# Side-chain changes in a minibinder against a PilZ domain-containing protein

A tryptophan on a strand of the target stood out in the binding site, among a methionine, a second tryptophan, several glycines and scattered charges. The target was a PilZ domain-containing protein from *Stutzerimonas*, and the binder was a helical miniprotein of 66 residues. Nothing was measured in the laboratory: all structures and outcomes were computed predictions.

Target sequence: MSDERRQQQRLPIPVTLEVFDASSGERLGRVVDLSLGGFMLLSEQPQTEGAHRCRITRIPPSVGLEELILGTECLWSRAGADDRHHWSGFHFDDLDEAQHLHLQALLECFSHTP

Starting binder: QKKKKKKKLSSLSKEERKELWREIYKDYADFLEKQAKENGSYAFPEKGFSPNFQKFFDYQLEKRLQ

This is the structural model for those sequences.
């Protein structure tokens, strides 16, 4: 029998969106906040300000795509209080129409959380 | 006498819109950092946005543009 935690939650399985640099293949970190204008990244290293072509992965299957590749600009990066984690803000560059629609679908997928 | 200026997103330059976005996201990062300290952990569950945070973000953007 499943524990009461699963029964009580009734939530979708948590999704961890991971971000890679599309050119180098290096993992940059994971998304902790996503919007139409950009996302916040949490990582174990600082991020370089400037242009990044980001590959967002681990997208829920209900969105209908396996990854989303977007041009971005890292606007800032700073160490957290523990000097091991880093916060970074990424702003989306110009999105084509398909990218914009896919991003909206991803955001709406998360927005039904009660 | 106080002067209150209303601004629209469309009236801002591309650079000004980016700066506005940067500032809102920095404020939000302070909030998340406080949560991490209080929880003793940077292990945030991945859900992107809750409906409350998305509404809050949109509202803050609009308020800053007034």
């Amino acid at each position: 029998m499943s524990d009461e935690r699963r029964q009580q939650q009734r939530l979708p399985i948590p999704v961890t969106l991971e971000v890679f640099d599309a050119s180098s293949g290096e993992r940059l970190g994971r998304v902790v906040d996503l919007s139409l204008g950009g996302f916040m990244l949490l990582s174990e290293q600082p991020q370089t300000e400037g242009a990044h072509r980001c590959r967002i992965t681990r997208i829920p299957p209900s969105v209908g795509l396996e990854e989303l590749i977007l041009g971005t600009e890292c606007l800032w990066s700073r160490a957290g209080a523990d000097d091991r984690h880093h916060w970074s803000g990424f702003h989306f560059d110009d999105l084509d129409e398909a990218q914009h629609l896919h991003l909206q679908a991803l955001l709406e997928c998360f927005s039904h959380t009660p | 006498q106080k002067k209150k200026k209303k601004k629209k997103l469309s009236s801002l330059s591309k650079e000004e819109r980016k700066e506005l976005w940067r500032e809102i996201y920095k404020d939000y990062a302070d909030f998340l950092e406080k949560q991490a300290k209080e929880n003793g952990s940077y292990a945030f569950p991945e859900k992107g946005f809750s409906p409350n945070f998305q509404k809050f973000f949109d509202y803050q953007l609009e308020k800053r543009l007034q």

Each variant was built on, and compared with, the best design at that point, called the parent sequence. Residues belong to the binder unless assigned to the target.

## Y to R at position 28, E to L at 46, F to I at 49

When introduced together, R28, L46 and I49 were predicted to improve binding, and were carried forward. In helix 1, R28 kept the tyrosine's packing and added a salt bridge to target D33. In helix 2, L46 traded a backbone hydrogen bond with target V15 for contacts with target R30, L42 and H85. Loop residue 49 left target D33 and L34 for target I13, L17 and F110. The binder also shifted, and no single change could be credited.

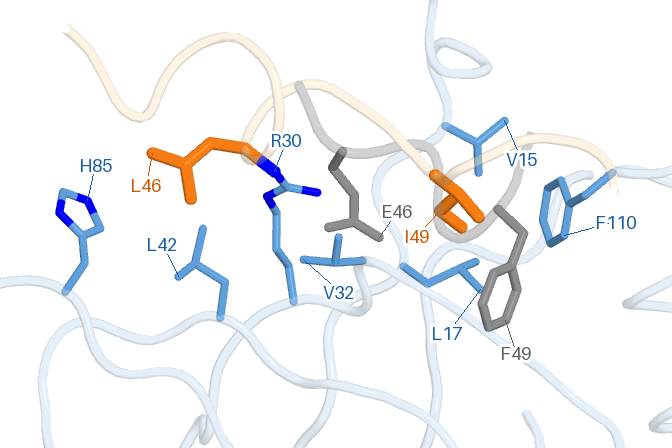
F to I at position 49 and E to L at 46 near target R30, L42 and F110, with the old binder overlaid on the new pose (old side chains gray, new orange, target blue). Dashes in these pictures mark polar contacts in a single prediction; only those that persist from model to model count as bonds in the text.

## R to F at position 22, D to R at 30, F to Y at 53

The predictions for F22, R30 and Y53 pointed to a large loss in affinity. Reversing the charge at position 30 replaced a salt bridge to target R78 with a likely repulsion. F22 lost the arginine's hydrogen bond to the backbone of target L75, and position 53, in helix 3, left target D33 and S35 as the binder moved.

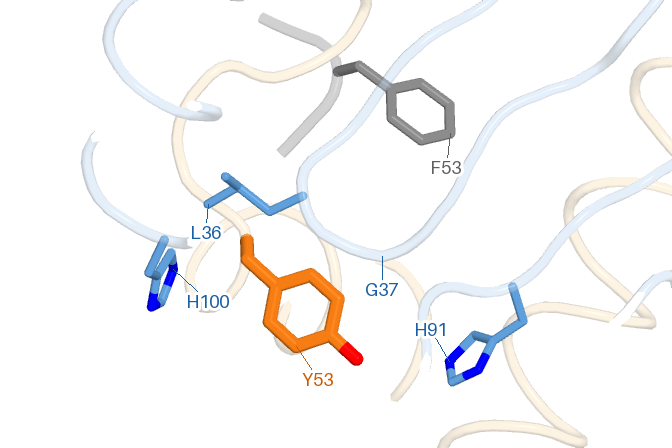
F to Y at position 53 with target L36, G37 and H91, the old binder overlaid on the new pose.

## P to L at position 45

For leucine at position 45, predicted binding was stronger than in the parent sequence, and the change was kept. The proline, in helix 2, had touched target W87 and made a backbone hydrogen bond to target R30. Leucine gave up that bond but reached both target W87 and L42, suggesting that fuller coverage of this hydrophobic patch was worth more.

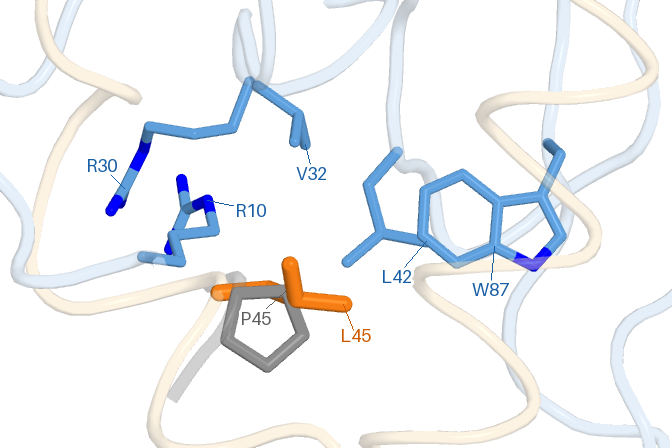
P to L at position 45, beside target R30, L42 and W87.

## Y to P at position 25, F to Y at 31, K to M at 34

Introducing P25, Y31 and M34 severely impaired modelled binding. Y25 had lain against target D33, F39 and M40 and hydrogen-bonded to the backbone of target G38. Proline reached only target W76 and, lacking an amide hydrogen, may have strained helix 1. Positions 31 and 34 also lost their contacts with the target's N-terminal segment, including a salt bridge to its E4.

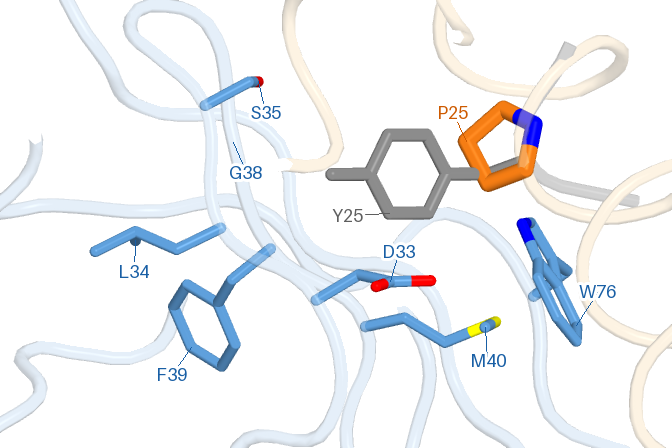
Y to P at position 25, with target G38, F39, M40 and W76.

## W to Y at position 21, S to H at 50

The computed result for Y21 with H50 was a probable loss in affinity. In helix 1, the tryptophan had spread across target G37 to F39, L75 and G89 to H91, whereas tyrosine met only target G37 and H91. In the loop, histidine forfeited the serine's hydrogen bonds to target V32 and D33. Either loss could have contributed.

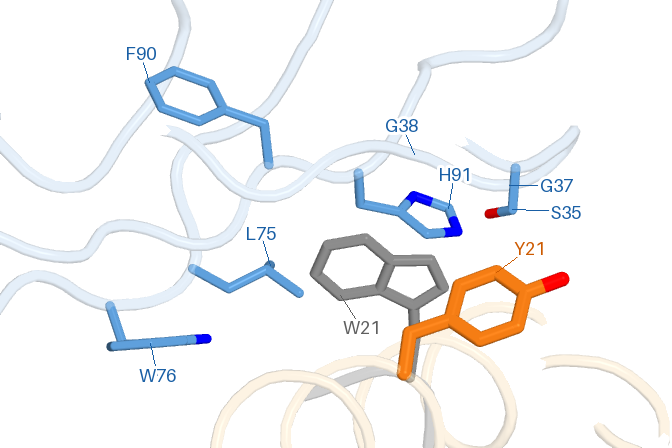
W to Y at position 21, with target G37, L75 and H91.

## W to Y at position 21

With Y21 alone, predicted binding was weaker than in the parent sequence. The same packing disappeared, as did the tryptophan's hydrogen bond to the backbone of target G37. Glycines leave the backbone open to a broad, flat ring, and in this background the smaller tyrosine probably left part of that surface uncovered.

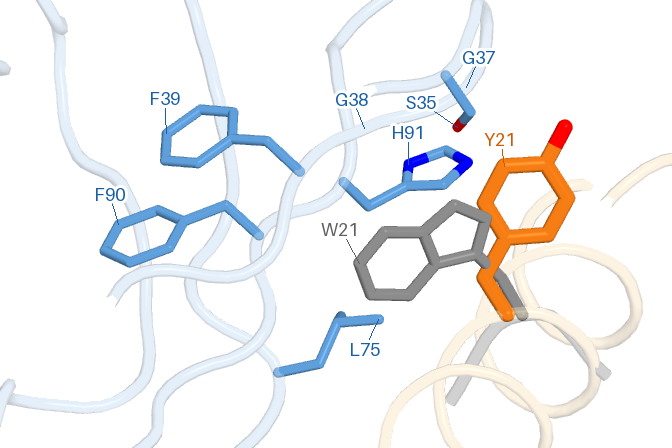
W to Y at position 21, with target G37, G38, F39 and F90.

## S to H at position 50, F to G at 53

Placed in this binder, H50 and G53 were predicted to impair binding. The serine's hydrogen bonds to target V32 and D33 were again lost, and histidine only grazed target P12. Glycine had no side chain to replace the phenyl ring against target D33 and S35, so both changes appeared to loosen contact with the same strand.

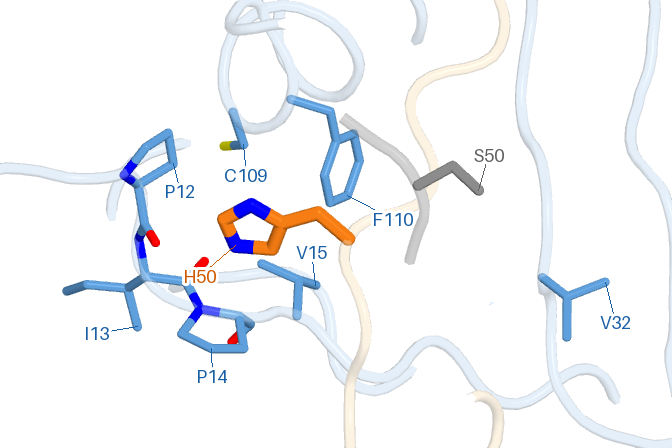
S to H at position 50, near target P12, V15 and V32.

## R to H at position 28, D to E at 30, I to V at 49

H28, E30 and V49 together were expected to lower affinity. Histidine offered target D33 a hydrogen bond in place of a salt bridge. E30 kept its charge yet scarcely met target R78, suggesting that side-chain length mattered to that pairing. Valine retained target F110 but lost target V31 and the backbone bond to target I13.

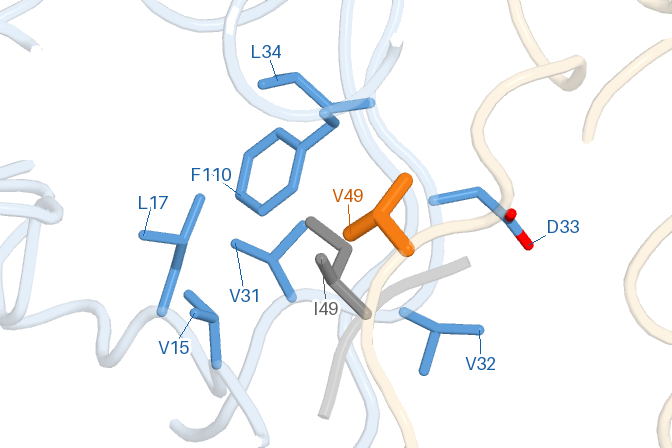
I to V at position 49, near target V31 and F110.

## E to Q at position 33, Y to M at 59

For Q33 with M59, computed binding fell far below that of the parent sequence. E33, in helix 1, had hydrogen-bonded to target W87 and the backbone of target A81. A carboxylate can accept bonds at both oxygens, which may explain why the amide made only glancing contact. M59, in helix 3, also lost the tyrosine's contact with target R6.

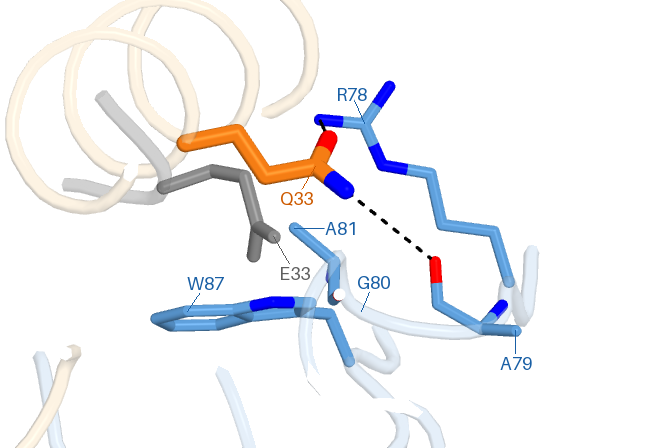
E to Q at position 33, beside target G80, A81 and W87.

## W to Y at position 21, Y to F at 25, F to G at 53

When combined, Y21, F25 and G53 were predicted to improve binding, and gave the new parent sequence. Positions 21 and 53 shed contacts as before, but the binder shifted. Without the hydroxyl and its bond to target G38, F25 lay against target G38, F39, M40, L75, W76, G89 and F90, covering much of the tryptophan's former ground. Since Y21 alone had been unfavorable, the two rings probably complemented each other, although G53 may also have eased the shift.

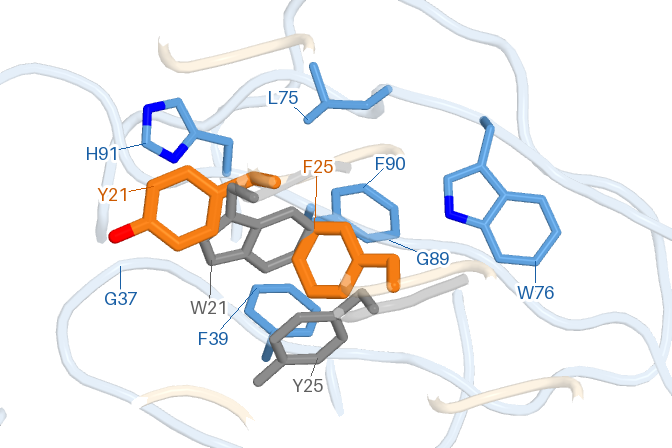
Y to F at position 25 and W to Y at 21, with target F39, L75, W76 and H91.

## F to E at position 25, E to Q at 33, I to V at 49

The predictions for E25, Q33 and V49 indicated a steep loss in affinity. Glutamate hardly engaged the surface that F25 had covered, where burying a charge would probably be costly. Q33 exchanged its bonds to target A81 and W87 for one to target R78. V49 preserved the isoleucine's contacts, making it the least likely cause.

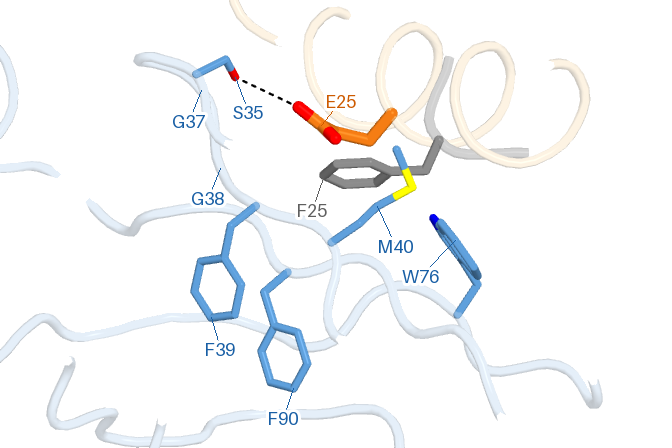
F to E at position 25, with target G38, F39, M40 and W76.

## Y to H at position 21, R to K at 28

With H21 and K28, modelled binding was much weaker than in the parent sequence. Their own contacts did not explain this: H21 still met target G37 and H91, and K28 kept the salt bridge to target D33. Nearby, F25 lost target L75 and F90, and A29 lost target M40, so helix 1 may have sat less snugly.

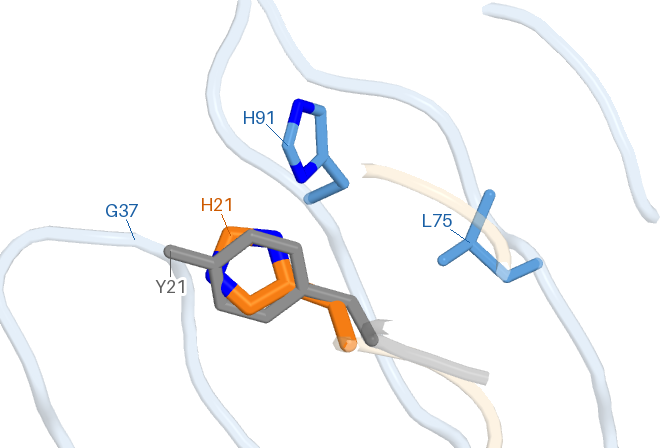
Y to H at position 21, with target G37, L75 and H91.

## K to E at position 18, I to Y at 49

Introducing E18 and Y49 impaired predicted binding. In helix 1, the lysine's salt bridge to target E73 became a close approach of like charges. Tyrosine, perhaps too bulky for the space among target L17, V31 and F110, rested instead on target P14 and T113 and lost the backbone bond to target V15.

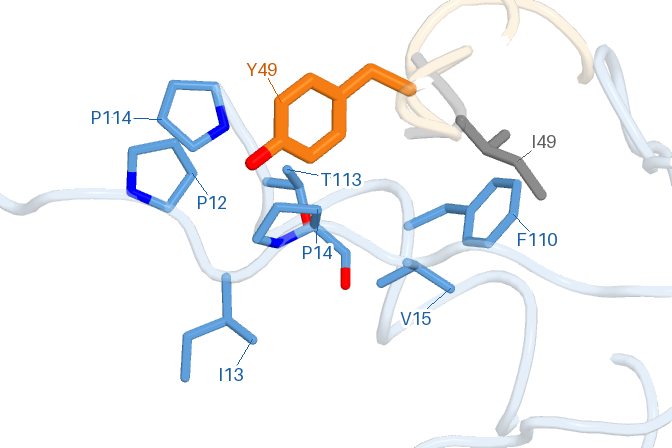
I to Y at position 49, near target P14, V15, F110 and T113.

## K to L at position 2

Leucine at position 2 was expected to make no real difference to affinity, and was not kept. Neither residue made lasting contact with the target from this N-terminal loop, so the added hydrophobicity presumably had nothing to act on.

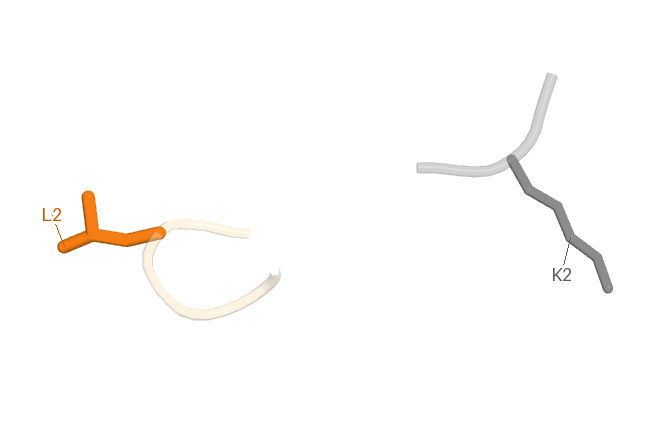
K to L at position 2, the old binder overlaid on the new pose, with no target residue near enough to draw.

## K to V at position 18, F to I at 25, Y to N at 42

For V18, I25 and N42, predicted binding was far weaker than in the parent sequence. Valine removed the salt bridge to target E73, and the branched isoleucine kept only target W76 from the flat ring's broad footprint. In helix 2, asparagine gave up the tyrosine's packing against target L42, H85 and W87 and its bond to target A81. These costs could not be separated.

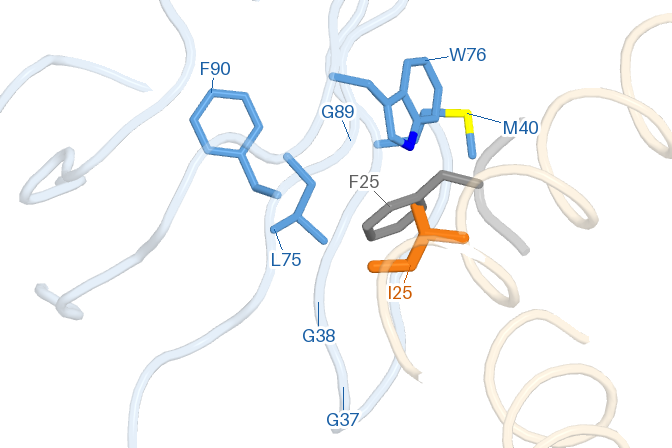
F to I at position 25, with target M40, W76, G89 and F90.

## R to M at position 28

On its own, M28 was predicted to impair binding. Methionine still lay against target D33 and M40 but could not form the salt bridge. Elsewhere, F25 lost target G38 and L75, and K18 packed less closely with target E73. The cause could therefore have been the seating of the helix as much as the missing charge.

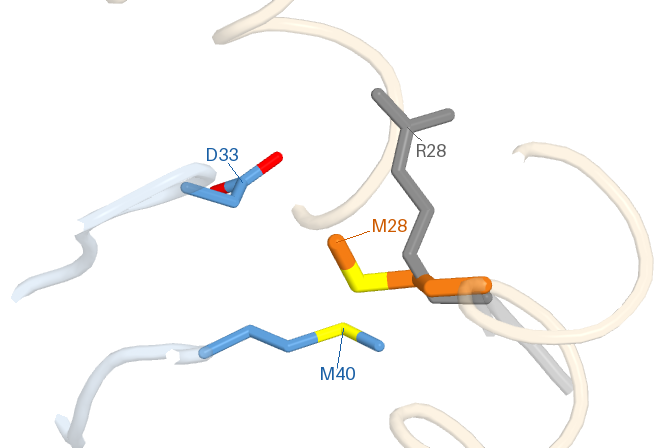
R to M at position 28, beside target D33 and M40.

## R to L at position 28, S to H at 50

The computed result for L28 with H50 was a probable gain in affinity, and both were kept. Like methionine, leucine touched target D33 and M40 without a salt bridge, so that bridge was evidently dispensable. S50 had already lost its hydrogen bonds in this parent sequence, so histidine probably cost less than before; both merely brushed target V32. Leucine's compact shape may have suited the site, but the contacts did not clearly explain the gain, and neither change was tested alone.

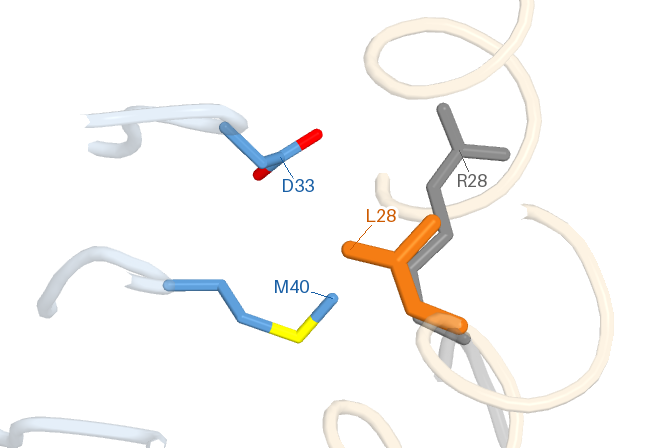
R to L at position 28, beside target D33 and M40.

## The resulting design and the target's preferences

This last variant was the best overall, with a confidently modelled interface and predicted binding far better than at the start.

Final binder: QKKKKKKKLSSLSKEERKELYREIFKDLADFLEKQAKENGSYAFLLKGIHPNGQKFFDYQLEKRLQ

It carried the new residues Y21, F25, L28, L45, L46, I49, H50 and G53.

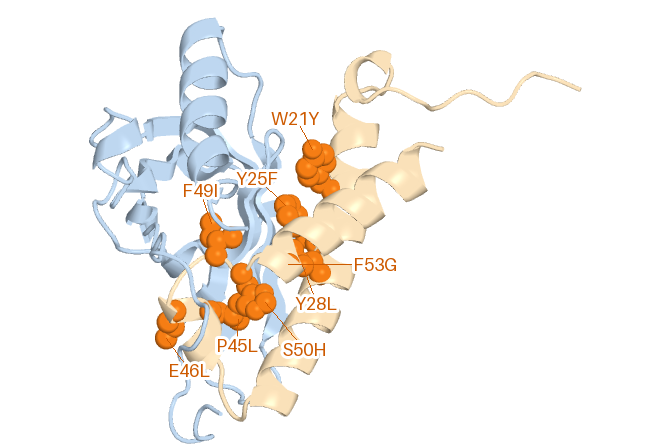
The final complex, with the target pale blue, the binder pale orange and the changed side chains as orange spheres.

The predictions favored an interface carried by helix 1, with aromatic rings at positions 21 and 25 over the glycine-rich surface around target G37, G38 and G89. These were best chosen as a pair: tryptophan was preferred at 21 beside Y25, while tyrosine served alongside F25 and G53. Aliphatic side chains were favored at 45, against target L42 and W87, and, as part of a combined change, at 46 and 49, against target R30 and F110 respectively. Position 28 accepted arginine, or leucine together with H50.

Around this core, the favored designs retained K18 opposite target E73, D30 opposite target R78, and E33 and Y42 against target A81 and W87. The predictions argued against methionine at 28 and, on the evidence of combined changes only, against non-aromatic residues at 25, histidine at 21, charge reversal at 18 or 30, amides at 33 or 42, and tyrosine at 49.